The target is a death domain-containing protein from Geodia barretti.

Target sequence: MFELWFTDESSVESSTAATSIPSASDAPLPAPPTPETKPLGIKDLFSVCSELVGVAHKWKKVGLALRLDPDLLDRIEAKKNDVEDNLSDTLKEWLKKSYDTESFGDPSWKLLVDAVAHRAGGKDRALAMEIAAKYDVPPPQ

Starting nanobody, numbered sequentially along the chain: QLQLVESGGGLVQAGGSMRLSCAASRNITKLIKGWHRQAPGKQRELVAKIRNKYIEYADSVKGRFTISRDNTKNTVYLQMNSLKVEDTAVYYCAAENLRGGETYWGQGTQVTVSS

Structure prediction before any mutation:
């Protein structure tokens, strides 16, 4: 099963169903933003496109590994643009959160790294390792 | 080892247009090419950058400035339209490696926008 490689951001609540916050300093808190979890947005389009330009020909596989709607990717393909344009359109939709962010997390360098390395995304582990090192996120599995 | 030479600067009235060019001494196709500017008393700031088809602009120039390049001539351009007095600055061409390393700078060209 392709697990969320971007760990969930869910808060942790007390062990009771209803009512108590643990009284001790042990209460779980949402993790603070880290490079791994720092959200990306449209302002990051240049950076994500620049990092992936070498695999632009795999733009559709990357989009699938990022969990974008296959019908959306088919519409991008139907424009008959070149692969660099398709990559940009794909990553733009990803940064706009045109996917199930509740299940897979907000856009991040970690999500991108894992998608690039994944079999469904083209299995470009060397590129994924370079990006992970540059942006200080965990390497792909 | 990489030289960048800007040209095209000068004096222009507000509302006018100007085009800057930057000639590189070798192929810069794979580099991030850009324009920065520094107004008197201010820090140098990014104006625009380009790599392949990917382009980013500073918010202050979006819709007015256009970056482009001709990789066969090792040249990058900045078309500046609807110029404002606030655009007055020394404009610098830059080229940098995506994977870190050295940033190369031109000597700068003065752009002065008069009201």

All structures and binding changes here are computed predictions, not laboratory measurements.

The first round is R51F/L98R, and its predicted binding outlook is positive. The binder's Arg51 hydrogen-bonds to the backbone of target Ser50, whereas Phe51 lays its ring against Phe46, Ser50 and Val53. In CDR3, Arg98 trades leucine's packing on target Ser50 and Glu51 for its own bond to the Ser50 backbone, keeping a backbone bond to Lys134. The pose also shifts, bringing binder Tyr54 against Ser50. Neither swap can take the credit alone, and both go into the working design.

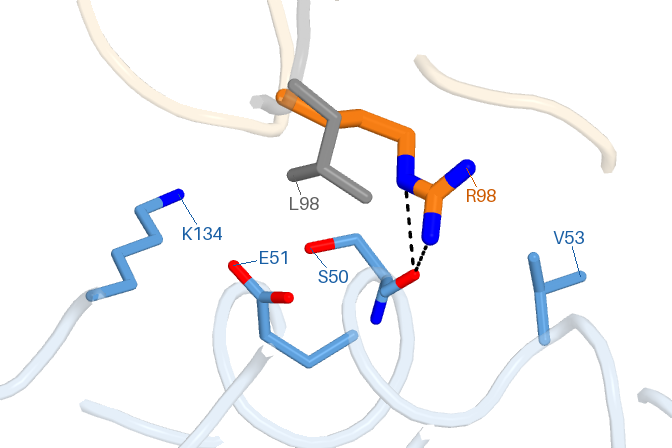
L98R near target Ser50, Glu51, Val53 and Lys134, with the old side chain gray, the new one orange and target residues blue. Each close-up shows one of several predicted models, with close polar atoms joined by dashes; the text follows the consensus of the predictions, so the two can differ.

Next comes Y54K/R99K, predicted to be a far looser binder than the working design. Binder Tyr54 had covered target Phe46, Cys49, Val53 and their neighbors, while Arg99 formed a salt bridge with target Glu130. The variant cannot be placed reliably. Putting a charge on that largely nonpolar patch is a plausible cause, though the swaps are not separated. Both are dropped.

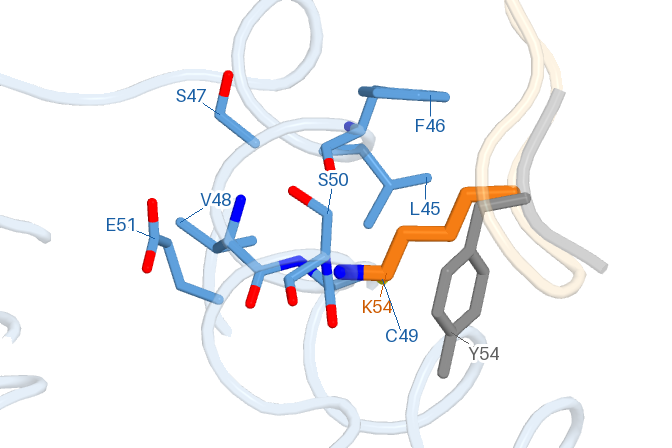
Y54K laid onto the earlier design's pose, beside target residues Leu45 through Glu51.

In the model, R98G appears to compromise binding severely. Glycine removes the side chain that reached the backbone of target Ser50, and no convincing pose emerges. Losing that bond, perhaps along with a floppier loop, could explain it. The binder keeps Arg98.

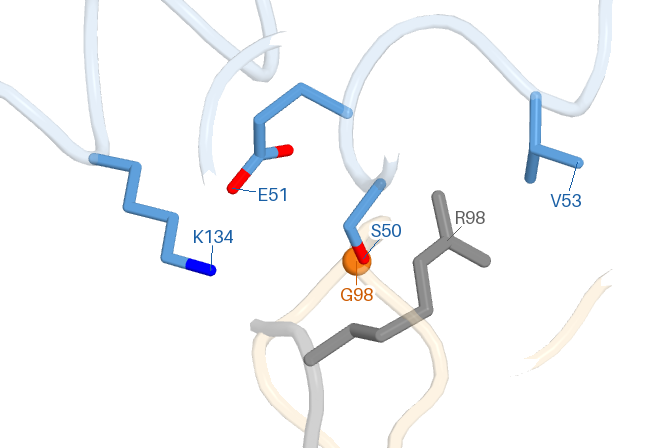
R98G with target Ser50, Glu51, Val53 and Lys134.

For the mutant K49L/Y54M, predicted binding is sharply diminished. Both original side chains rest on target Phe46, and with both replaced, the binder's placement becomes uncertain. Flexible methionine may be a poor substitute for a flat ring, but either swap could be responsible, and neither stays.

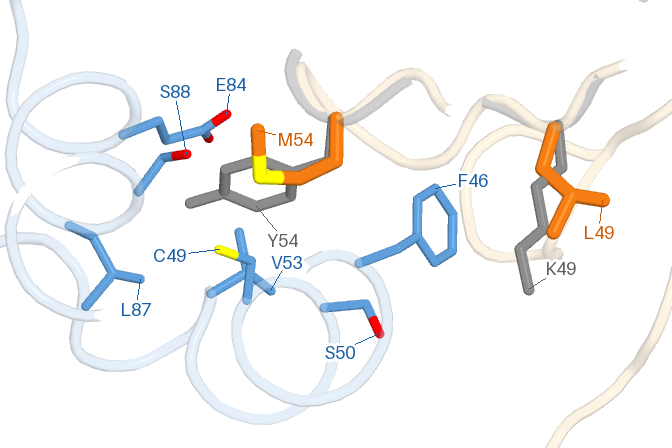
K49L/Y54M laid onto the earlier design's pose, near target Phe46, Cys49, Val53 and Glu84.

If you make Y54F, predicted binding goes up. Removing the hydroxyl costs a hydrogen bond to the backbone of target Glu84 and the contact with Ser88, but the ring still meets Phe46, Cys49, Ser50, Val53 and Glu84. The ring seems to be what counts, and the hydroxyl's bond may not repay the cost of leaving water. Phe54 joins the working design.

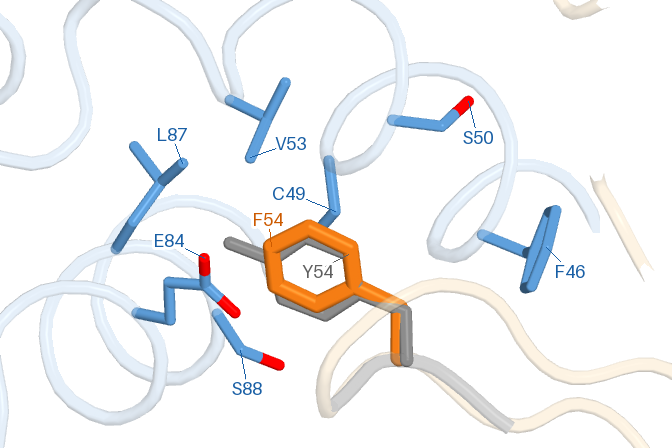
Y54F among target Phe46, Cys49, Ser50, Val53, Glu84 and Ser88.

The computed outlook for R99I is neutral. At this stage, binder Arg99 only grazes target Lys134, and isoleucine only grazes Glu130. Next door, binder Arg98 exchanges its bond to target Ser50 for a salt bridge with Glu51, possibly an even trade. Arg99 stays.

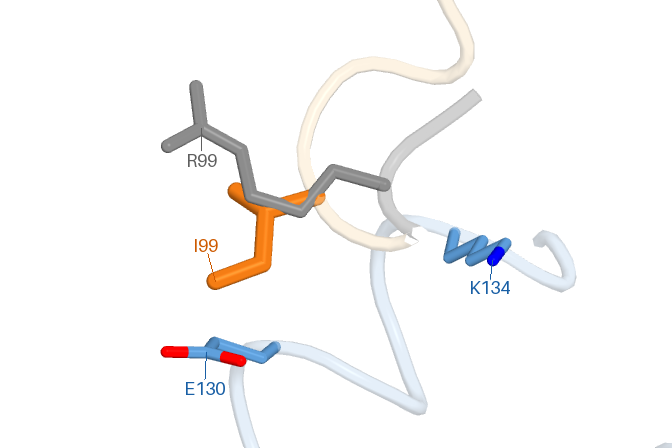
R99I beside target Glu130 and Lys134.

With F51P/R98K under evaluation, the prediction is a much looser binder. No dependable pose remains to replace Phe51's packing or Arg98's bonds to the target. Proline removes an aromatic ring and constrains the backbone, while lysine has less reach and hydrogen-bonding capacity than arginine. Either could hurt, and the pair is set aside.

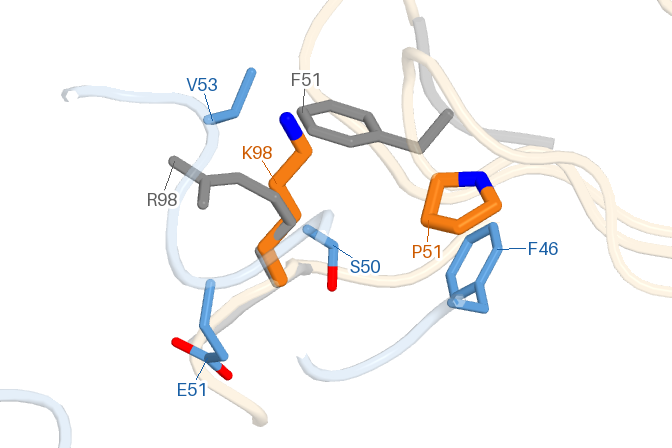
F51P/R98K laid onto the earlier design's pose, with target Phe46, Ser50, Glu51 and Val53.

By the calculation, F51V appears to weaken binding. Valine still touches target Phe46 but falls short of Ser50 and Val53. Binder Asn52 picks up Val53, while Phe54 loses Ser50. A small hydrophobic side chain apparently cannot cover enough of this surface, so Phe51 remains.

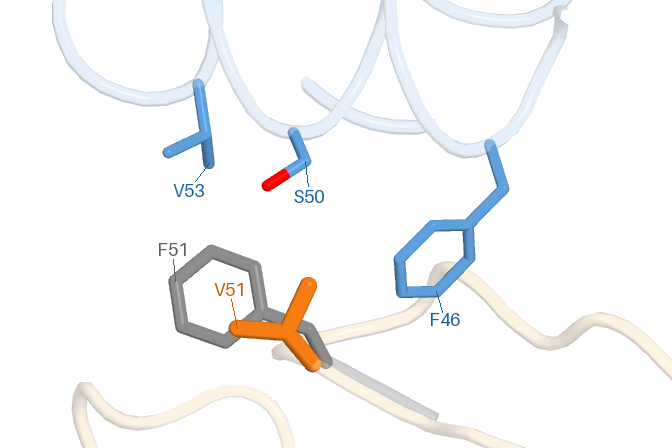
F51V against target Phe46, Ser50 and Val53.

In the mutant K33M, predicted binding is preserved. Neither lysine nor methionine at this CDR1 position makes lasting contact with the target, which fits the lack of effect. The swap is not carried forward.

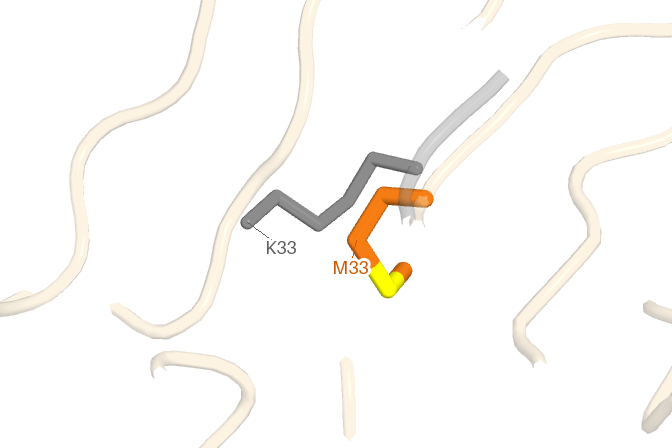
K33M, with no target residue near enough to draw.

Make K53G/R98S, and expected binding goes down steeply. The binder's backbone bonds to target Glu84 and Lys134 survive, but the side-chain interactions vanish: Lys53's salt bridges with target Asp82 and Asp85, and Arg98's bond to Ser50. That suggests backbone contacts are not enough, although the loss cannot be divided between the swaps. Both are discarded.

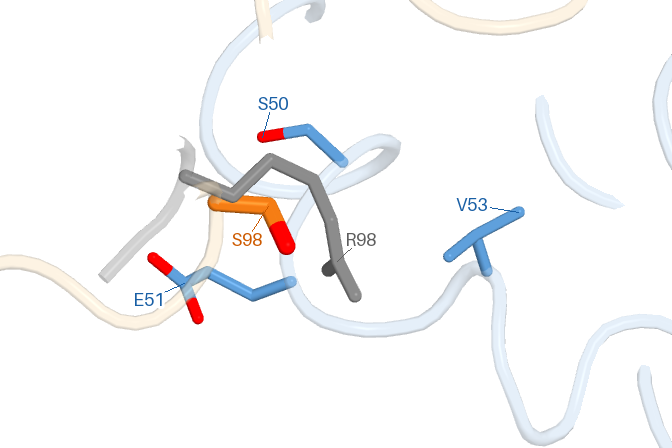
R98S near target Ser50, Glu51 and Val53.

F54L has a strongly negative outlook in the model. Leucine holds on to target Phe46 and Cys49 but gives up Ser50, Val53 and Glu84. Its binder neighbors suffer too: Asn52 stops packing against Glu84, and Lys53 loses its backbone bond to that residue. The ring may help seat this whole stretch of CDR2, and it stays.

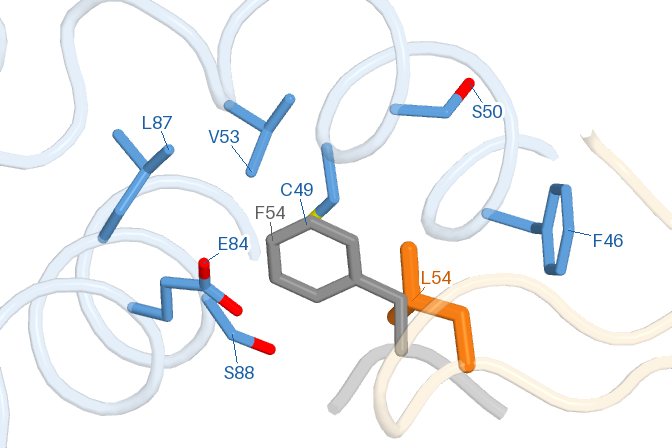
F54L among target Phe46, Cys49, Ser50, Val53 and Glu84.

The next round evaluates N52D, and the result is a looser predicted binder. Asparagine hydrogen-bonds to target Glu84. Aspartate, though similar in shape, puts a negative charge beside that glutamate and rests against Val53 instead. Binder Lys53 also loses its backbone bond to Glu84. Charge repulsion is the likely reason, and Asn52 is retained.

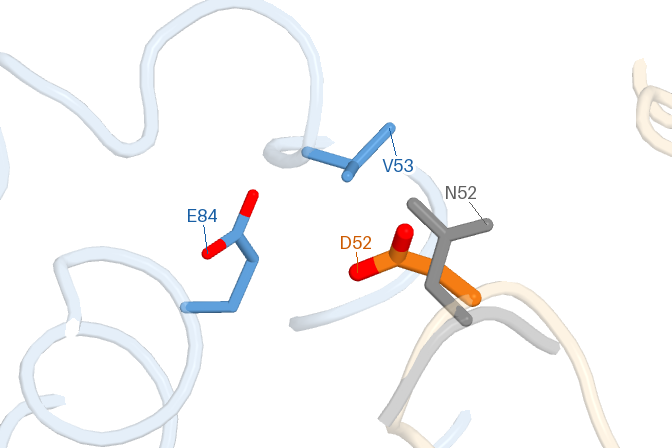
N52D with target Val53 and Glu84.

According to the prediction, F51L/F54V appears to damage binding badly. Leu51 no longer reaches target Val53, and Val54 touches only Leu45, Phe46 and Cys49. The binder shifts, breaking Lys53's links to target Asp82 and Glu84 and Arg98's link to Lys134. Replacing both rings seems to unsettle the polar contacts around them. The working design is unchanged.

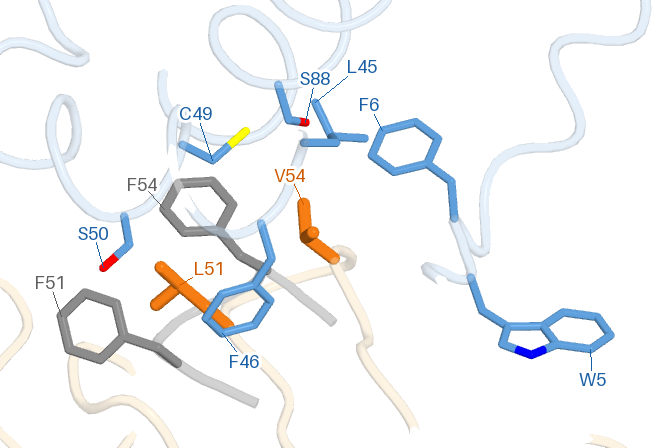
F51L/F54V near target Leu45, Phe46, Cys49 and Ser50.

For the single mutant F54V, modelled binding is greatly diminished. Phenylalanine had stretched from target Phe46 across to Glu84, and with valine there is no trustworthy pose. This swap is therefore harmful even with binder Phe51 intact, supporting the need for a broad ring at 54. It is rejected.

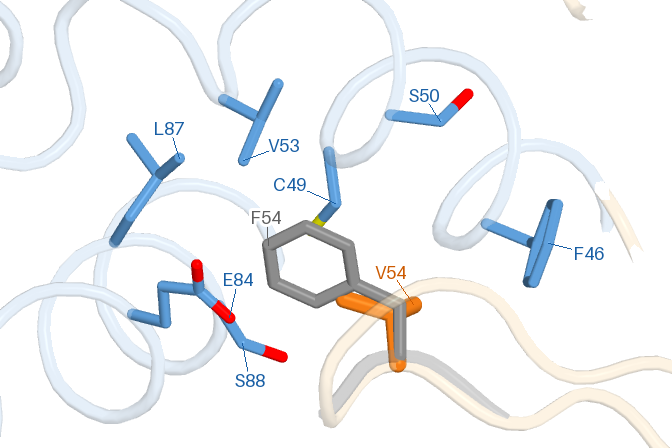
F54V laid onto the earlier design's pose, among target Phe46, Cys49, Ser50, Val53 and Glu84.

If you make G100T, predicted binding rises. The binder's glycine just brushes target Lys134, and threonine has no consistent partner, so contacts at this position do not explain the gain. Threonine might stiffen CDR3 in a useful shape, but that is conjecture. Thr100 enters the working design.

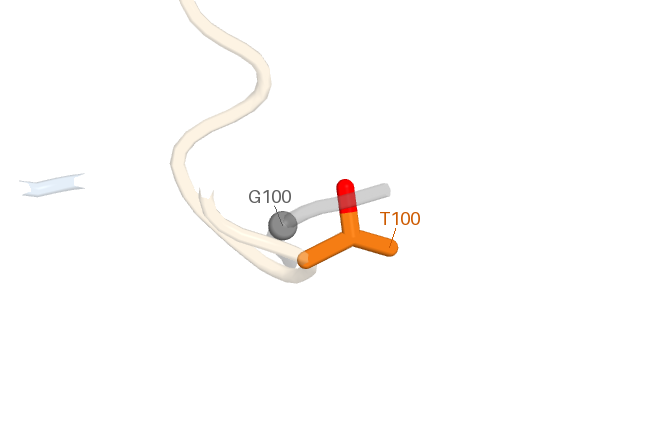
G100T, with no target residue close enough to show.

For A94G, the predicted outlook is neutral. The binder's alanine has no stable contact with the target, and although the pose shifts, glycine only skims target Trp5. Little seems to be gained or lost, and Ala94 stays.

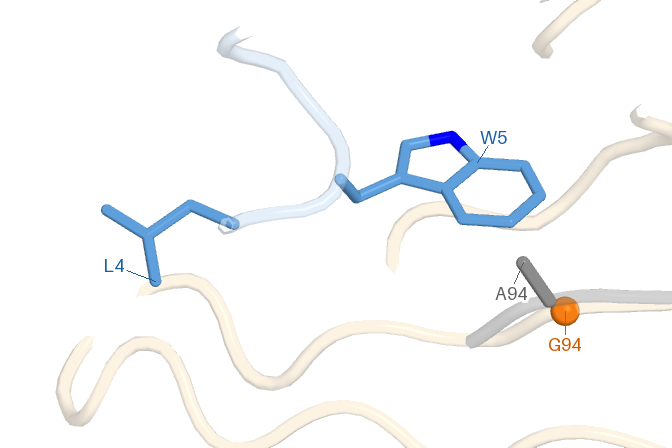
A94G near target Leu4 and Trp5.

Up for evaluation now is K49I, which is computed to bind far more loosely. Both lysine and isoleucine lean on target Phe46, so the contacts leave the drop unexplained. A long, flexible side chain may fit where a branched one does not, or the charge may matter. The binder keeps Lys49.

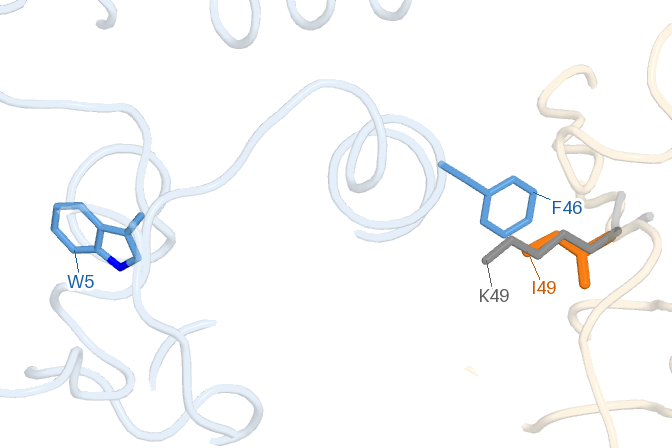
K49I beside target Trp5 and Phe46.

The best design overall carries R51F/Y54F/L98R/G100T. It is predicted to bind far better than the starting nanobody, and its interface is modelled with confidence.

Final sequence: QLQLVESGGGLVQAGGSMRLSCAASRNITKLIKGWHRQAPGKQRELVAKIFNKFIEYADSVKGRFTISRDNTKNTVYLQMNSLKVEDTAVYYCAAENRRTGETYWGQGTQVTVSS

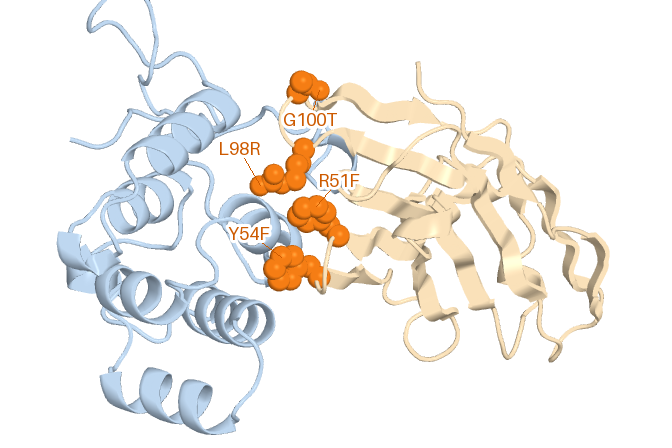
The whole final complex, with the target pale blue, the binder pale orange and side chains that differ from the start as orange spheres.

What the predictions favor against this target is aromatic cover for its helical Phe46, Cys49 and Ser50 and the adjoining Val53. Phenylalanines at binder positions 51 and 54 supply it. At 54, phenylalanine beats tyrosine, while leucine and valine fall far behind, and valine also loses ground at 51. Binder Ile32, Lys49 and Glu56 complete the packing around Phe46, with lysine much preferred to isoleucine at 49.

Around that core, the predictions favor polar partners: a neutral hydrogen-bonding Asn52 for target Glu84, a positive Lys53 for target Asp82 and Asp85 (though it is never swapped alone), and a long Arg98 reaching the target's Ser50 backbone. Threonine is preferred to glycine at binder position 100. Positions 33, 94 and 99 tolerate the single swaps tried, although Arg99 does pair with target Glu130 in the final model. The things to avoid are shrinking the central rings, placing a negative charge beside Glu84, and stripping away the side chain at 98.